The target is a hemerythrin-like domain-containing protein from Pseudomonadota.

Target sequence: MTLLEWKDEYLLGMNELDFEHRDLFDCVNEIYEQCSHKADFETVAVCLGRLHARLAAHFALEENTMREMKNPHYAGHKAEHDRFLDEVTGIVADFKEDFTYEDVDNFAHLVQAWIVGHITTYDRQLVEHGH

Starting nanobody, numbered sequentially rather than by an antibody scheme: QVQLVESGGGSVQAGGSLRLSCAASGKTDSLRLYGWFRQAPGKEREGVAALLTASEYTYYADSVKGRFTVSLDNAKNTVYLQMNSLKPEDTALYYCAATARYTVRYLKASLYDYWGQGTQVTVSA

Folding the sequences together gives this model.
Amino acid sequence: MTLLEWKDEYLLGMNELDFEHRDLFDCVNEIYEQCSHKADFETVAVCLGRLHARLAAHFALEENTMREMKNPHYAGHKAEHDRFLDEVTGIVADFKEDFTYEDVDNFAHLVQAWIVGHITTYDRQLVEHGH
Amino acid sequence: QVQLVESGGGSVQAGGSLRLSCAASGKTDSLRLYGWFRQAPGKEREGVAALLTASEYTYYADSVKGRFTVSLDNAKNTVYLQMNSLKPEDTALYYCAATARYTVRYLKASLYDYWGQGTQVTVSA
């Protein structure tokens, strides 16, 4: 099952970033496949921790790229990253009190929606500033 | 700062269809989730359907799966609820709701910041 379906409309025209976005899709899909339908909370918590770490690593790459380019949207872009990671942390913490498999599925679709929305709005700012 | 206005409610016989509309205005770019909720007389408000704005992923209560479809027209900032194969049990006041929050409990009313006034749907046997 593919959580994140790649589409050519997600391409920004920046080779390194486009490769990283494709790699992020593959990684998130792999983590989700490993964790879907698992019975115990501890296995799911490890998977969600891996997903959080991978998102954080991806955000650090984008932020570093923007900083080196002196992109004027850096502060807003970083704020969006920080907000999402903080909210994800809170959501994952809540799972341990009344975890359900539906919550995991819903979390996966939240991540999907955020990544798609982020690429199509905030990441476009990287290419528009480039010239 | 977001306003939601529902329309399309009315009376219909069992087996019939209705399409509800929810026009959103104001700072709609920040919205992450639209939801449809309903409340029958003497019952608690319950979530019916939700839509994630960026991906248009849809989520449904078990009681309406296969009969109701939620959709979004981004150009008009309008959310629709297509209700088919209506039953008397679907009789309720239907509300459109929205939030800028990230949540996994898509049908939990307390997580929605903005609410419409509601539109009545009545399904007769």

All structures and binding effects here are predictions from computer-modelled interfaces, not measurements.

The first variant carries Tyr106His in the binder's CDR3 loop. The tyrosine rests against the target's Asn106 and hydrogen bonds to its backbone. With histidine, the design ranks far worse than the starting nanobody, which remains the template, the best design so far on which each variant is built. No reliable binding arrangement emerges, so any explanation is tentative, but a smaller, more polar ring may suit this spot poorly.

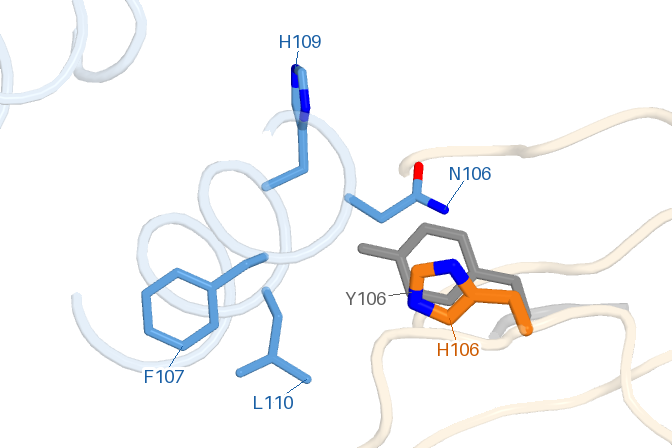
Tyr106His with target residues Asn106, Phe107, His109 and Leu110; the old side chain is gray, the new one orange and the target's residues blue. Here and below, any dashes link polar atoms that lie close in one sampled model; some don't hold up in repeat predictions, and the text doesn't count them.

Ala54Asp puts a negative charge in CDR2, where the alanine lies against the target's Ala113. The mutation is predicted to be tolerated, with no real gain, and the template stays. The aspartate ends up near the target's like-charged Glu87, and the binder shifts. Its Leu52 and Ser55 lose their packing, while its Arg32 gains a salt bridge to Glu87 and its Tyr59 and Tyr102 find new contacts. These changes may roughly cancel.

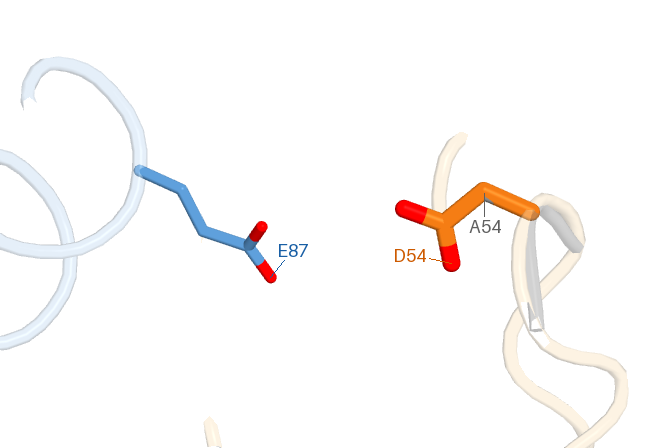
Ala54Asp and the target's Glu87, with the old binder superimposed on the new pose.

Also in CDR2, Tyr59Arg replaces a tyrosine that leans on the target's Glu102 and hydrogen bonds to it. This variant scores below the template. Arginine might seem a natural partner for glutamate, but the modelled complex is too uncertain to show any pairing. Perhaps a flexible, charged chain cannot stand in for the flat ring.

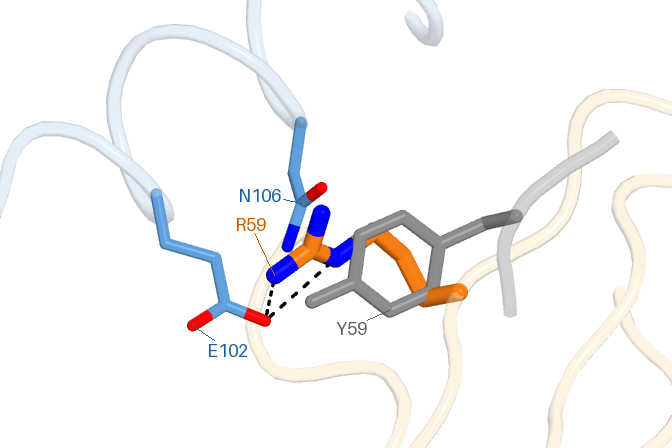
Tyr59Arg with the target's Glu102 and Asn106.

Thr103Leu swaps a small polar CDR3 residue, which only grazes the target's Leu110, for a larger hydrophobic one. The design ranks about level with the template and is not kept. Leucine makes the same glancing contact, so its extra carbon atoms seem to find little to bury themselves against.

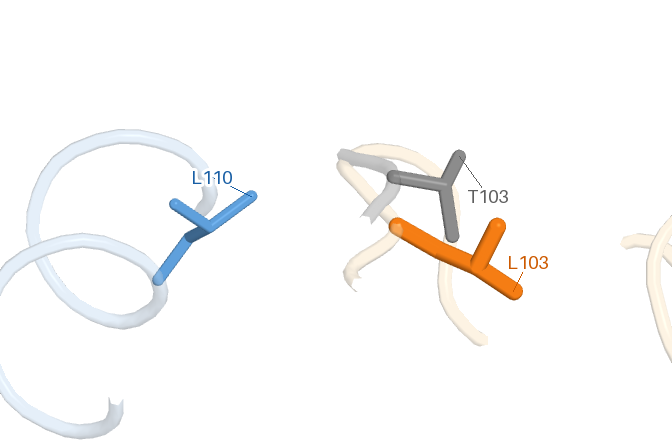
Thr103Leu beside the target's Leu110.

Ala54Gly removes the methyl group that CDR2 sets against the target's Ala113. The variant is predicted to bind better and becomes the template. Glycine lightly brushes the target's Ala113, Val116 and Gly117. Having no side chain, and more backbone freedom, may let the loop settle more comfortably along this helix.

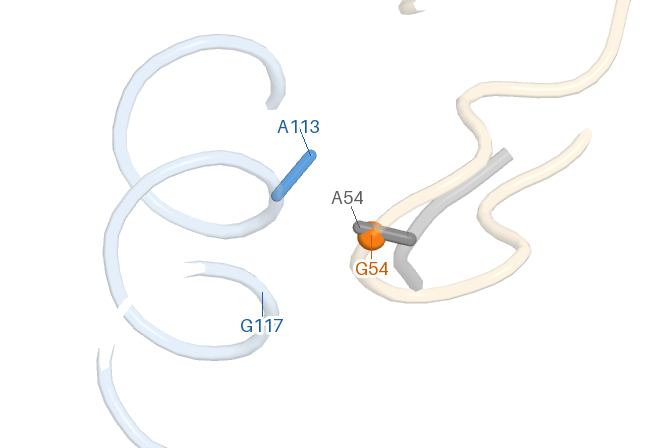
Ala54Gly with the target's Ala113 and Gly117.

Leu111Lys adds a positive charge at a CDR3 position that has no consistent contact with the target. It scores about the same as the template and is set aside. The lysine finds no lasting partner either, and although the binder's Val104 picks up the target's Phe95, that brings no clear advantage.

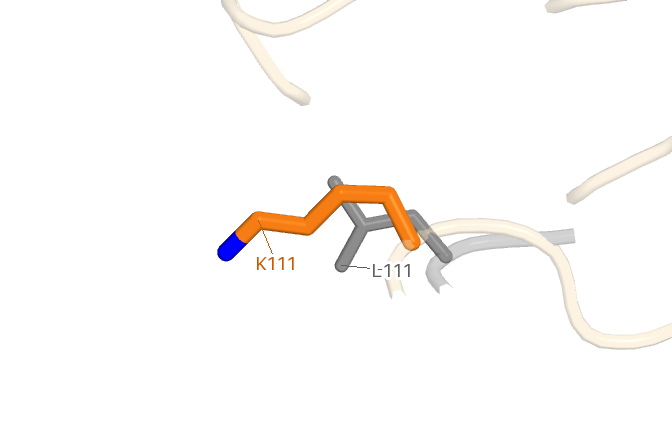
Leu111Lys, with no target residue close enough to draw.

In CDR1, Leu33Gln makes a hydrophobic residue polar, again at a position without a steady target contact. The ranking is essentially unchanged, and so is the template. Glutamine also stays out of the interface, which probably explains the indifference.

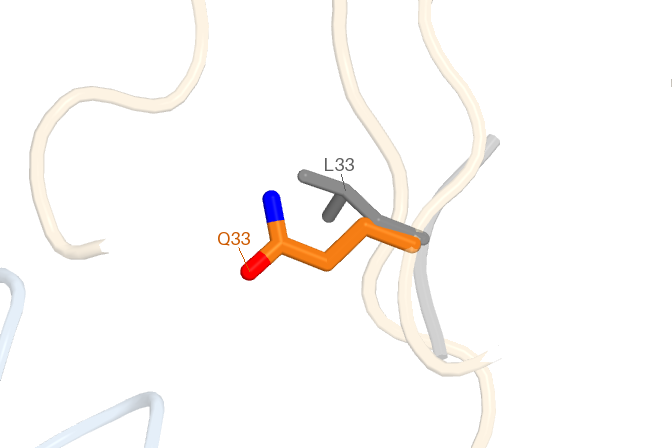
Leu33Gln, with no target residue within drawing range.

The next variant combines Leu33Gln, Arg105Lys, Ser110Gly and Leu111Lys. Of the old residues, only Arg105 in CDR3 engages the target steadily, through a salt bridge to Asp103. Together the mutations are predicted to be advantageous, and all four enter the template.

Lys105 keeps that bridge, lies against the target's Asp94 and Asp98, and hydrogen bonds to the Asp98 backbone. Lys111 now forms salt bridges with the target's Asp94 and Glu97, while Gln33 and Gly110 have no regular partners. Elsewhere, the binder's Ser30 and Arg32 reach the target's Arg83, Arg32 pairs with Glu87, and the binder's Tyr102 gives up its hydrogen bonds to Glu80 and Trp114. Fitting lysines to an acidic patch is a plausible source of the gain, but no single mutation can be credited. Leu33Gln and Leu111Lys were each neutral alone.

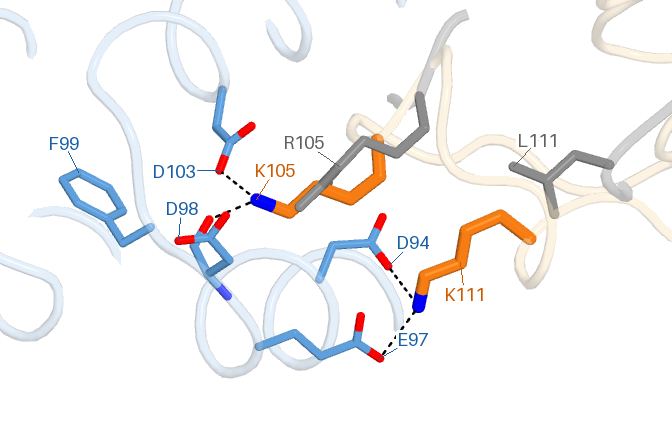
Arg105Lys and Leu111Lys with the target's Asp94, Glu97, Asp98, Phe99 and Asp103.

Gly54Ile installs a branched side chain where glycine just skims the target's Ala113. The result ranks worse than the template. Isoleucine does pack against the target's Trp114 and Gly117, but the binder's Leu52 loses His109 and its Lys105 no longer packs against Asp98. Room seems limited here: glycine beat alanine, and aspartate was accommodated with a shift of the binder. A new local contact can come at a cost elsewhere.

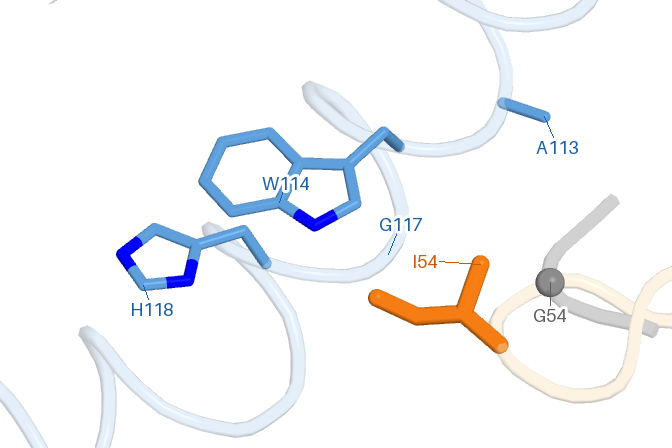
Gly54Ile among the target's Ala113, Trp114, Gly117 and His118.

Leu52Val, Tyr59Phe, Ala100Gly and Val104Leu arrive together. In CDR2, Leu52 touches the target's His109, Leu110 and Ala113, and Tyr59 bonds to Glu102. In CDR3, the Ala100 backbone bonds to the target's Arg83, while Val104 nestles among Ile91, Asp94, Asp103, Asn106 and Phe107. This combination is predicted to bind worse.

The binder moves, leaving Val52 and Phe59 with only faint contacts and Gly100 with none that persist. Leu104 stays in the hydrophobic patch and reaches the target's Phe95, but loses a backbone hydrogen bond to Asp94. CDR1 also lets go of Arg83. Each substitution is chemically modest, yet together they appear to loosen the fit, and their effects cannot be separated.

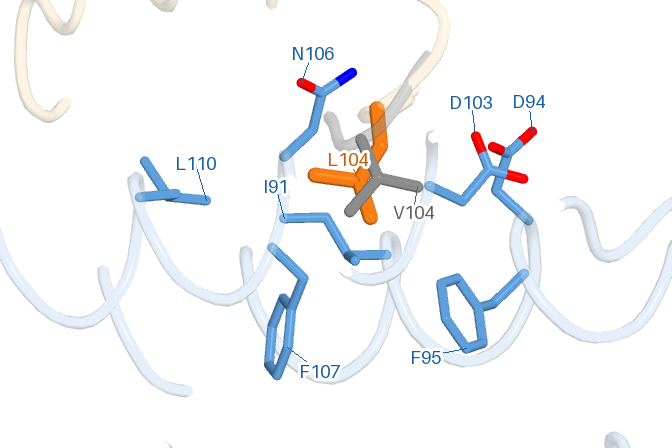
Val104Leu with the target's Ile91, Asp94, Phe95, Asp103, Asn106, Phe107 and Leu110.

Tyr59Leu exchanges the ring and hydroxyl that meet the target's Glu102 for an aliphatic side chain. The variant scores far below the template. Leucine hardly reaches the target's Glu102 and Asn106, the binder's Leu52 comes off His109, and its Lys108 loses a salt bridge to Glu97. Taken with the arginine result, this suggests that neither charge nor hydrophobicity alone replaces tyrosine's shape and polar tip.

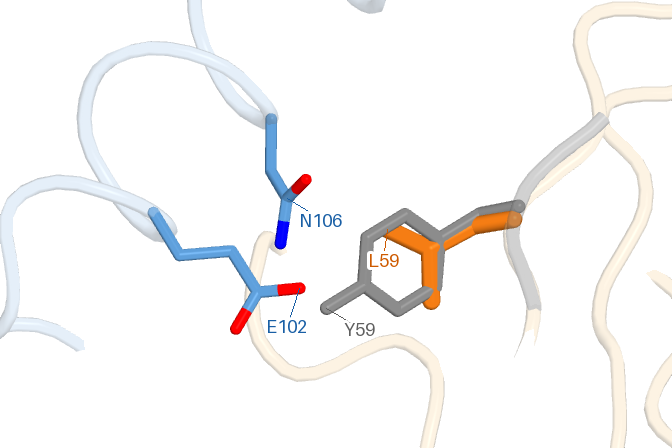
Tyr59Leu with the target's Glu102 and Asn106.

Tyr106Ile makes a similar exchange in CDR3, at the tyrosine that contacts the target's Asn106 and bonds to its backbone. It ranks better, and the template takes on the isoleucine. Packing against Asn106 survives without the hydrogen bond. CDR2 rearranges too: Tyr57 packs against and bonds to the target's Gln112, Tyr59 moves its hydrogen bond from Glu102 to His109, and Ser55 leaves Ala113. Since histidine fared so poorly, binder position 106 seems to favor nonpolar packing over a ring or a hydrogen bond.

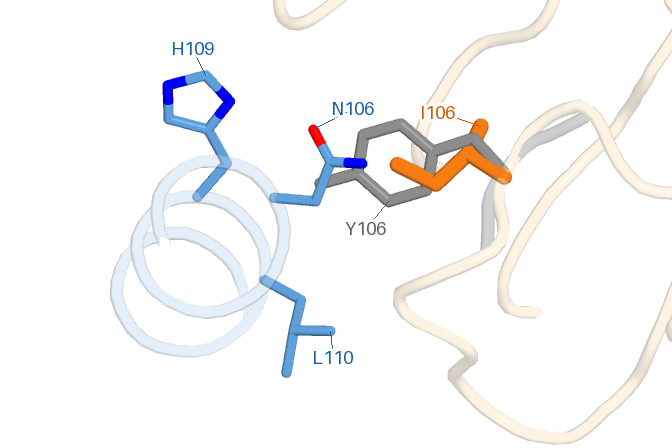
Tyr106Ile with the target's Asn106, His109 and Leu110.

Glu56Gly strips the side chain from a CDR2 residue with no stable target contact. The mutation is predicted to be damaging. Glycine makes no contact of its own, so there is no direct explanation, but its neighbors change. The binder's Tyr57 trades Gln112 for a hydrogen bond to His109, Tyr59 loses its bond to that histidine, and Ser55 returns to Ala113. Added flexibility may alter how the loop presents its tyrosines.

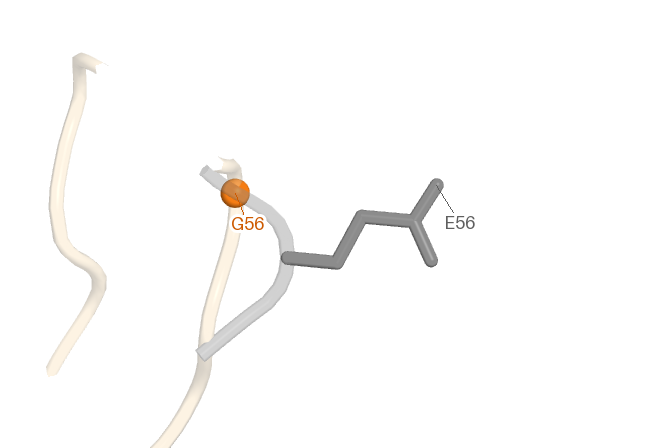
Glu56Gly, with no target residue near enough to show.

Another variant brings Arg32His, Tyr57Val, Arg101Lys and Thr103Gly, spanning all three CDRs. In the template, Arg32 lies along the target's Arg83 and pairs with Glu87, and Tyr57 contacts the target's His109 and Gln112. Arg101 grazes the target's Asp86 and Glu87, while Thr103 now hydrogen bonds to Asp94. The design ranks far worse, and its position on the target cannot be assigned with confidence. Removing several polar interactions at once is a likely cause, though the share of each mutation is unknown.

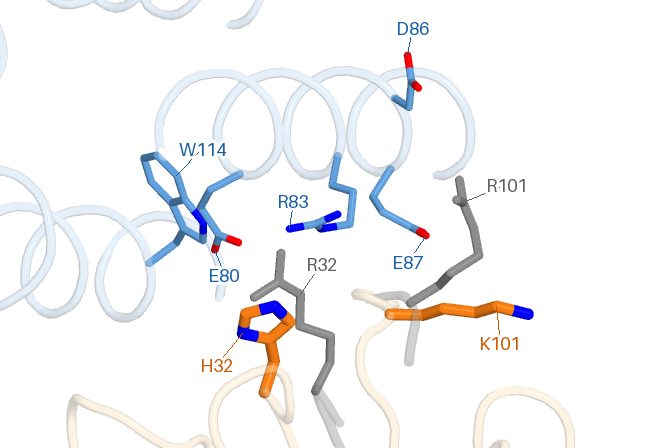
Arg32His and Arg101Lys with the target's Glu80, Arg83, Asp86, Glu87 and Trp114.

Arg32Lys, Tyr59Ser, Thr103Ile and Val104Tyr also come as a set. The first three replace the partners of the target's Glu87, His109 and Asp94, respectively, and the fourth enlarges the residue seated against Ile91, Phe95 and Phe107. Predicted binding is far worse than the template's. In a shifted complex, Lys32 and Ser59 hold on to nothing, and Ile103 merely brushes the target's Leu110. Tyr104 still occupies the hydrophobic patch, but without the backbone bond to Asp94. Its bulk, the missing polar contacts, or both could be responsible.

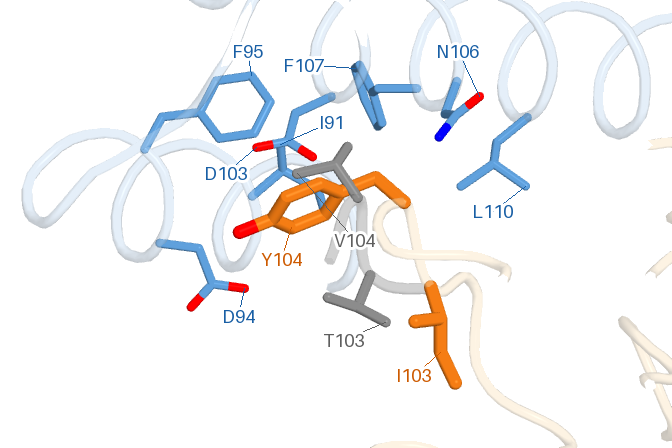
Val104Tyr and Thr103Ile with the target's Ile91, Asp94, Phe95, Asp103, Asn106, Phe107 and Leu110.

Lys105Arg restores the original residue where lysine touches the target's Asp94, bonds to the Asp98 backbone and pairs with Asp103. The reversion scores below the template. Arginine retains the salt bridge, but bonds to the Asp94 backbone instead and lacks lysine's packing. The binder's Tyr57 and Tyr59 also lose their bonds to Gln112 and His109. This isolates a preference for lysine in the present template, perhaps because its compact charged tip fits the acidic cluster better than a broad guanidinium group.

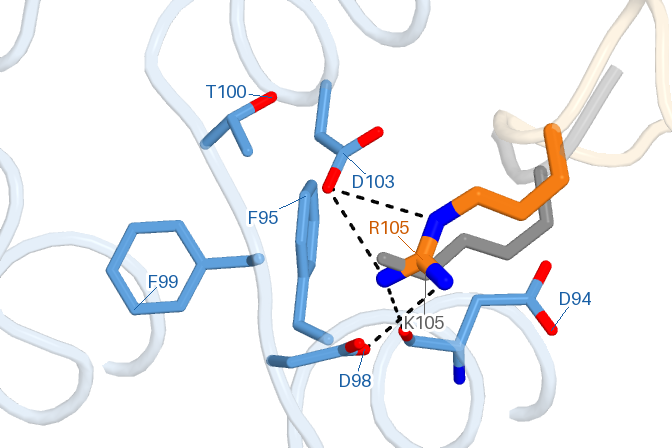
Lys105Arg with the target's Asp94, Phe95, Asp98, Phe99, Thr100 and Asp103.

Thr103Val keeps the side chain's shape but puts a methyl in place of the hydroxyl that bonds to the target's Asp94. The variant is predicted to bind worse. Valine makes only marginal contact with Asp94 and Leu110, and CDR2 again loses its bonds to Gln112 and His109, finding Asn106 and Glu102 instead. The missing hydroxyl is the likely cause. Leucine was tolerated here earlier, but in a template where threonine had no such bond to lose.

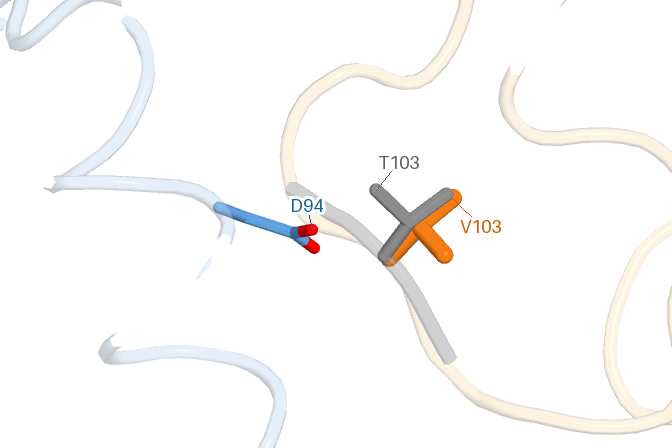
Thr103Val beside the target's Asp94.

The best design overall is the template established by Tyr106Ile, which carries Leu33Gln, Ala54Gly, Arg105Lys, Tyr106Ile, Ser110Gly and Leu111Lys. It ranks far better than the starting nanobody, and its interface is predicted with moderate confidence.

Final sequence: QVQLVESGGGSVQAGGSLRLSCAASGKTDSLRQYGWFRQAPGKEREGVAALLTGSEYTYYADSVKGRFTVSLDNAKNTVYLQMNSLKPEDTALYYCAATARYTVKILKAGKYDYWGQGTQVTVSA

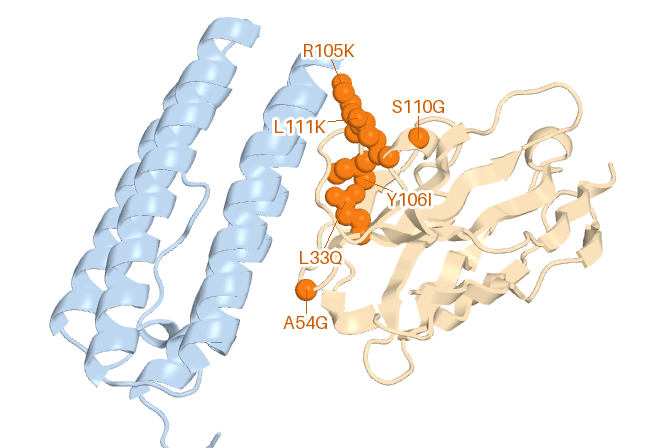
The whole final complex, with the target in pale blue, the binder in pale orange and side chains that differ from the start as orange spheres.

Against this target, the predictions favor a CDR3 that combines hydrophobic packing with partners for the surrounding acids. The binder's Tyr102 lays an aromatic ring against the target's Phe84, Leu110 and Trp114, though it was never varied. Val104 sits against the target's Ile91, Phe95 and Phe107, and a nonpolar isoleucine at binder position 106 does better than tyrosine. The target's acidic Asp94, Glu97, Asp98 and Asp103 are met by a hydroxyl at binder position 103 and lysines at 105 and 111, with the evidence for Lys111 limited to a combination.

In CDR2, the favored design has Leu52 and Tyr57 along the target helix bearing His109 and Gln112, a tyrosine at 59, and a glycine leaving room at 54. In CDR1, Arg32 supplies a positive partner for the target's Glu87. The predictions argue against replacing the binder's Tyr59, and against isoleucine at 54, glycine at 56, valine at 103, arginine at 105 or histidine at 106. They also discourage changing several established contact residues at once, even when each swap looks conservative.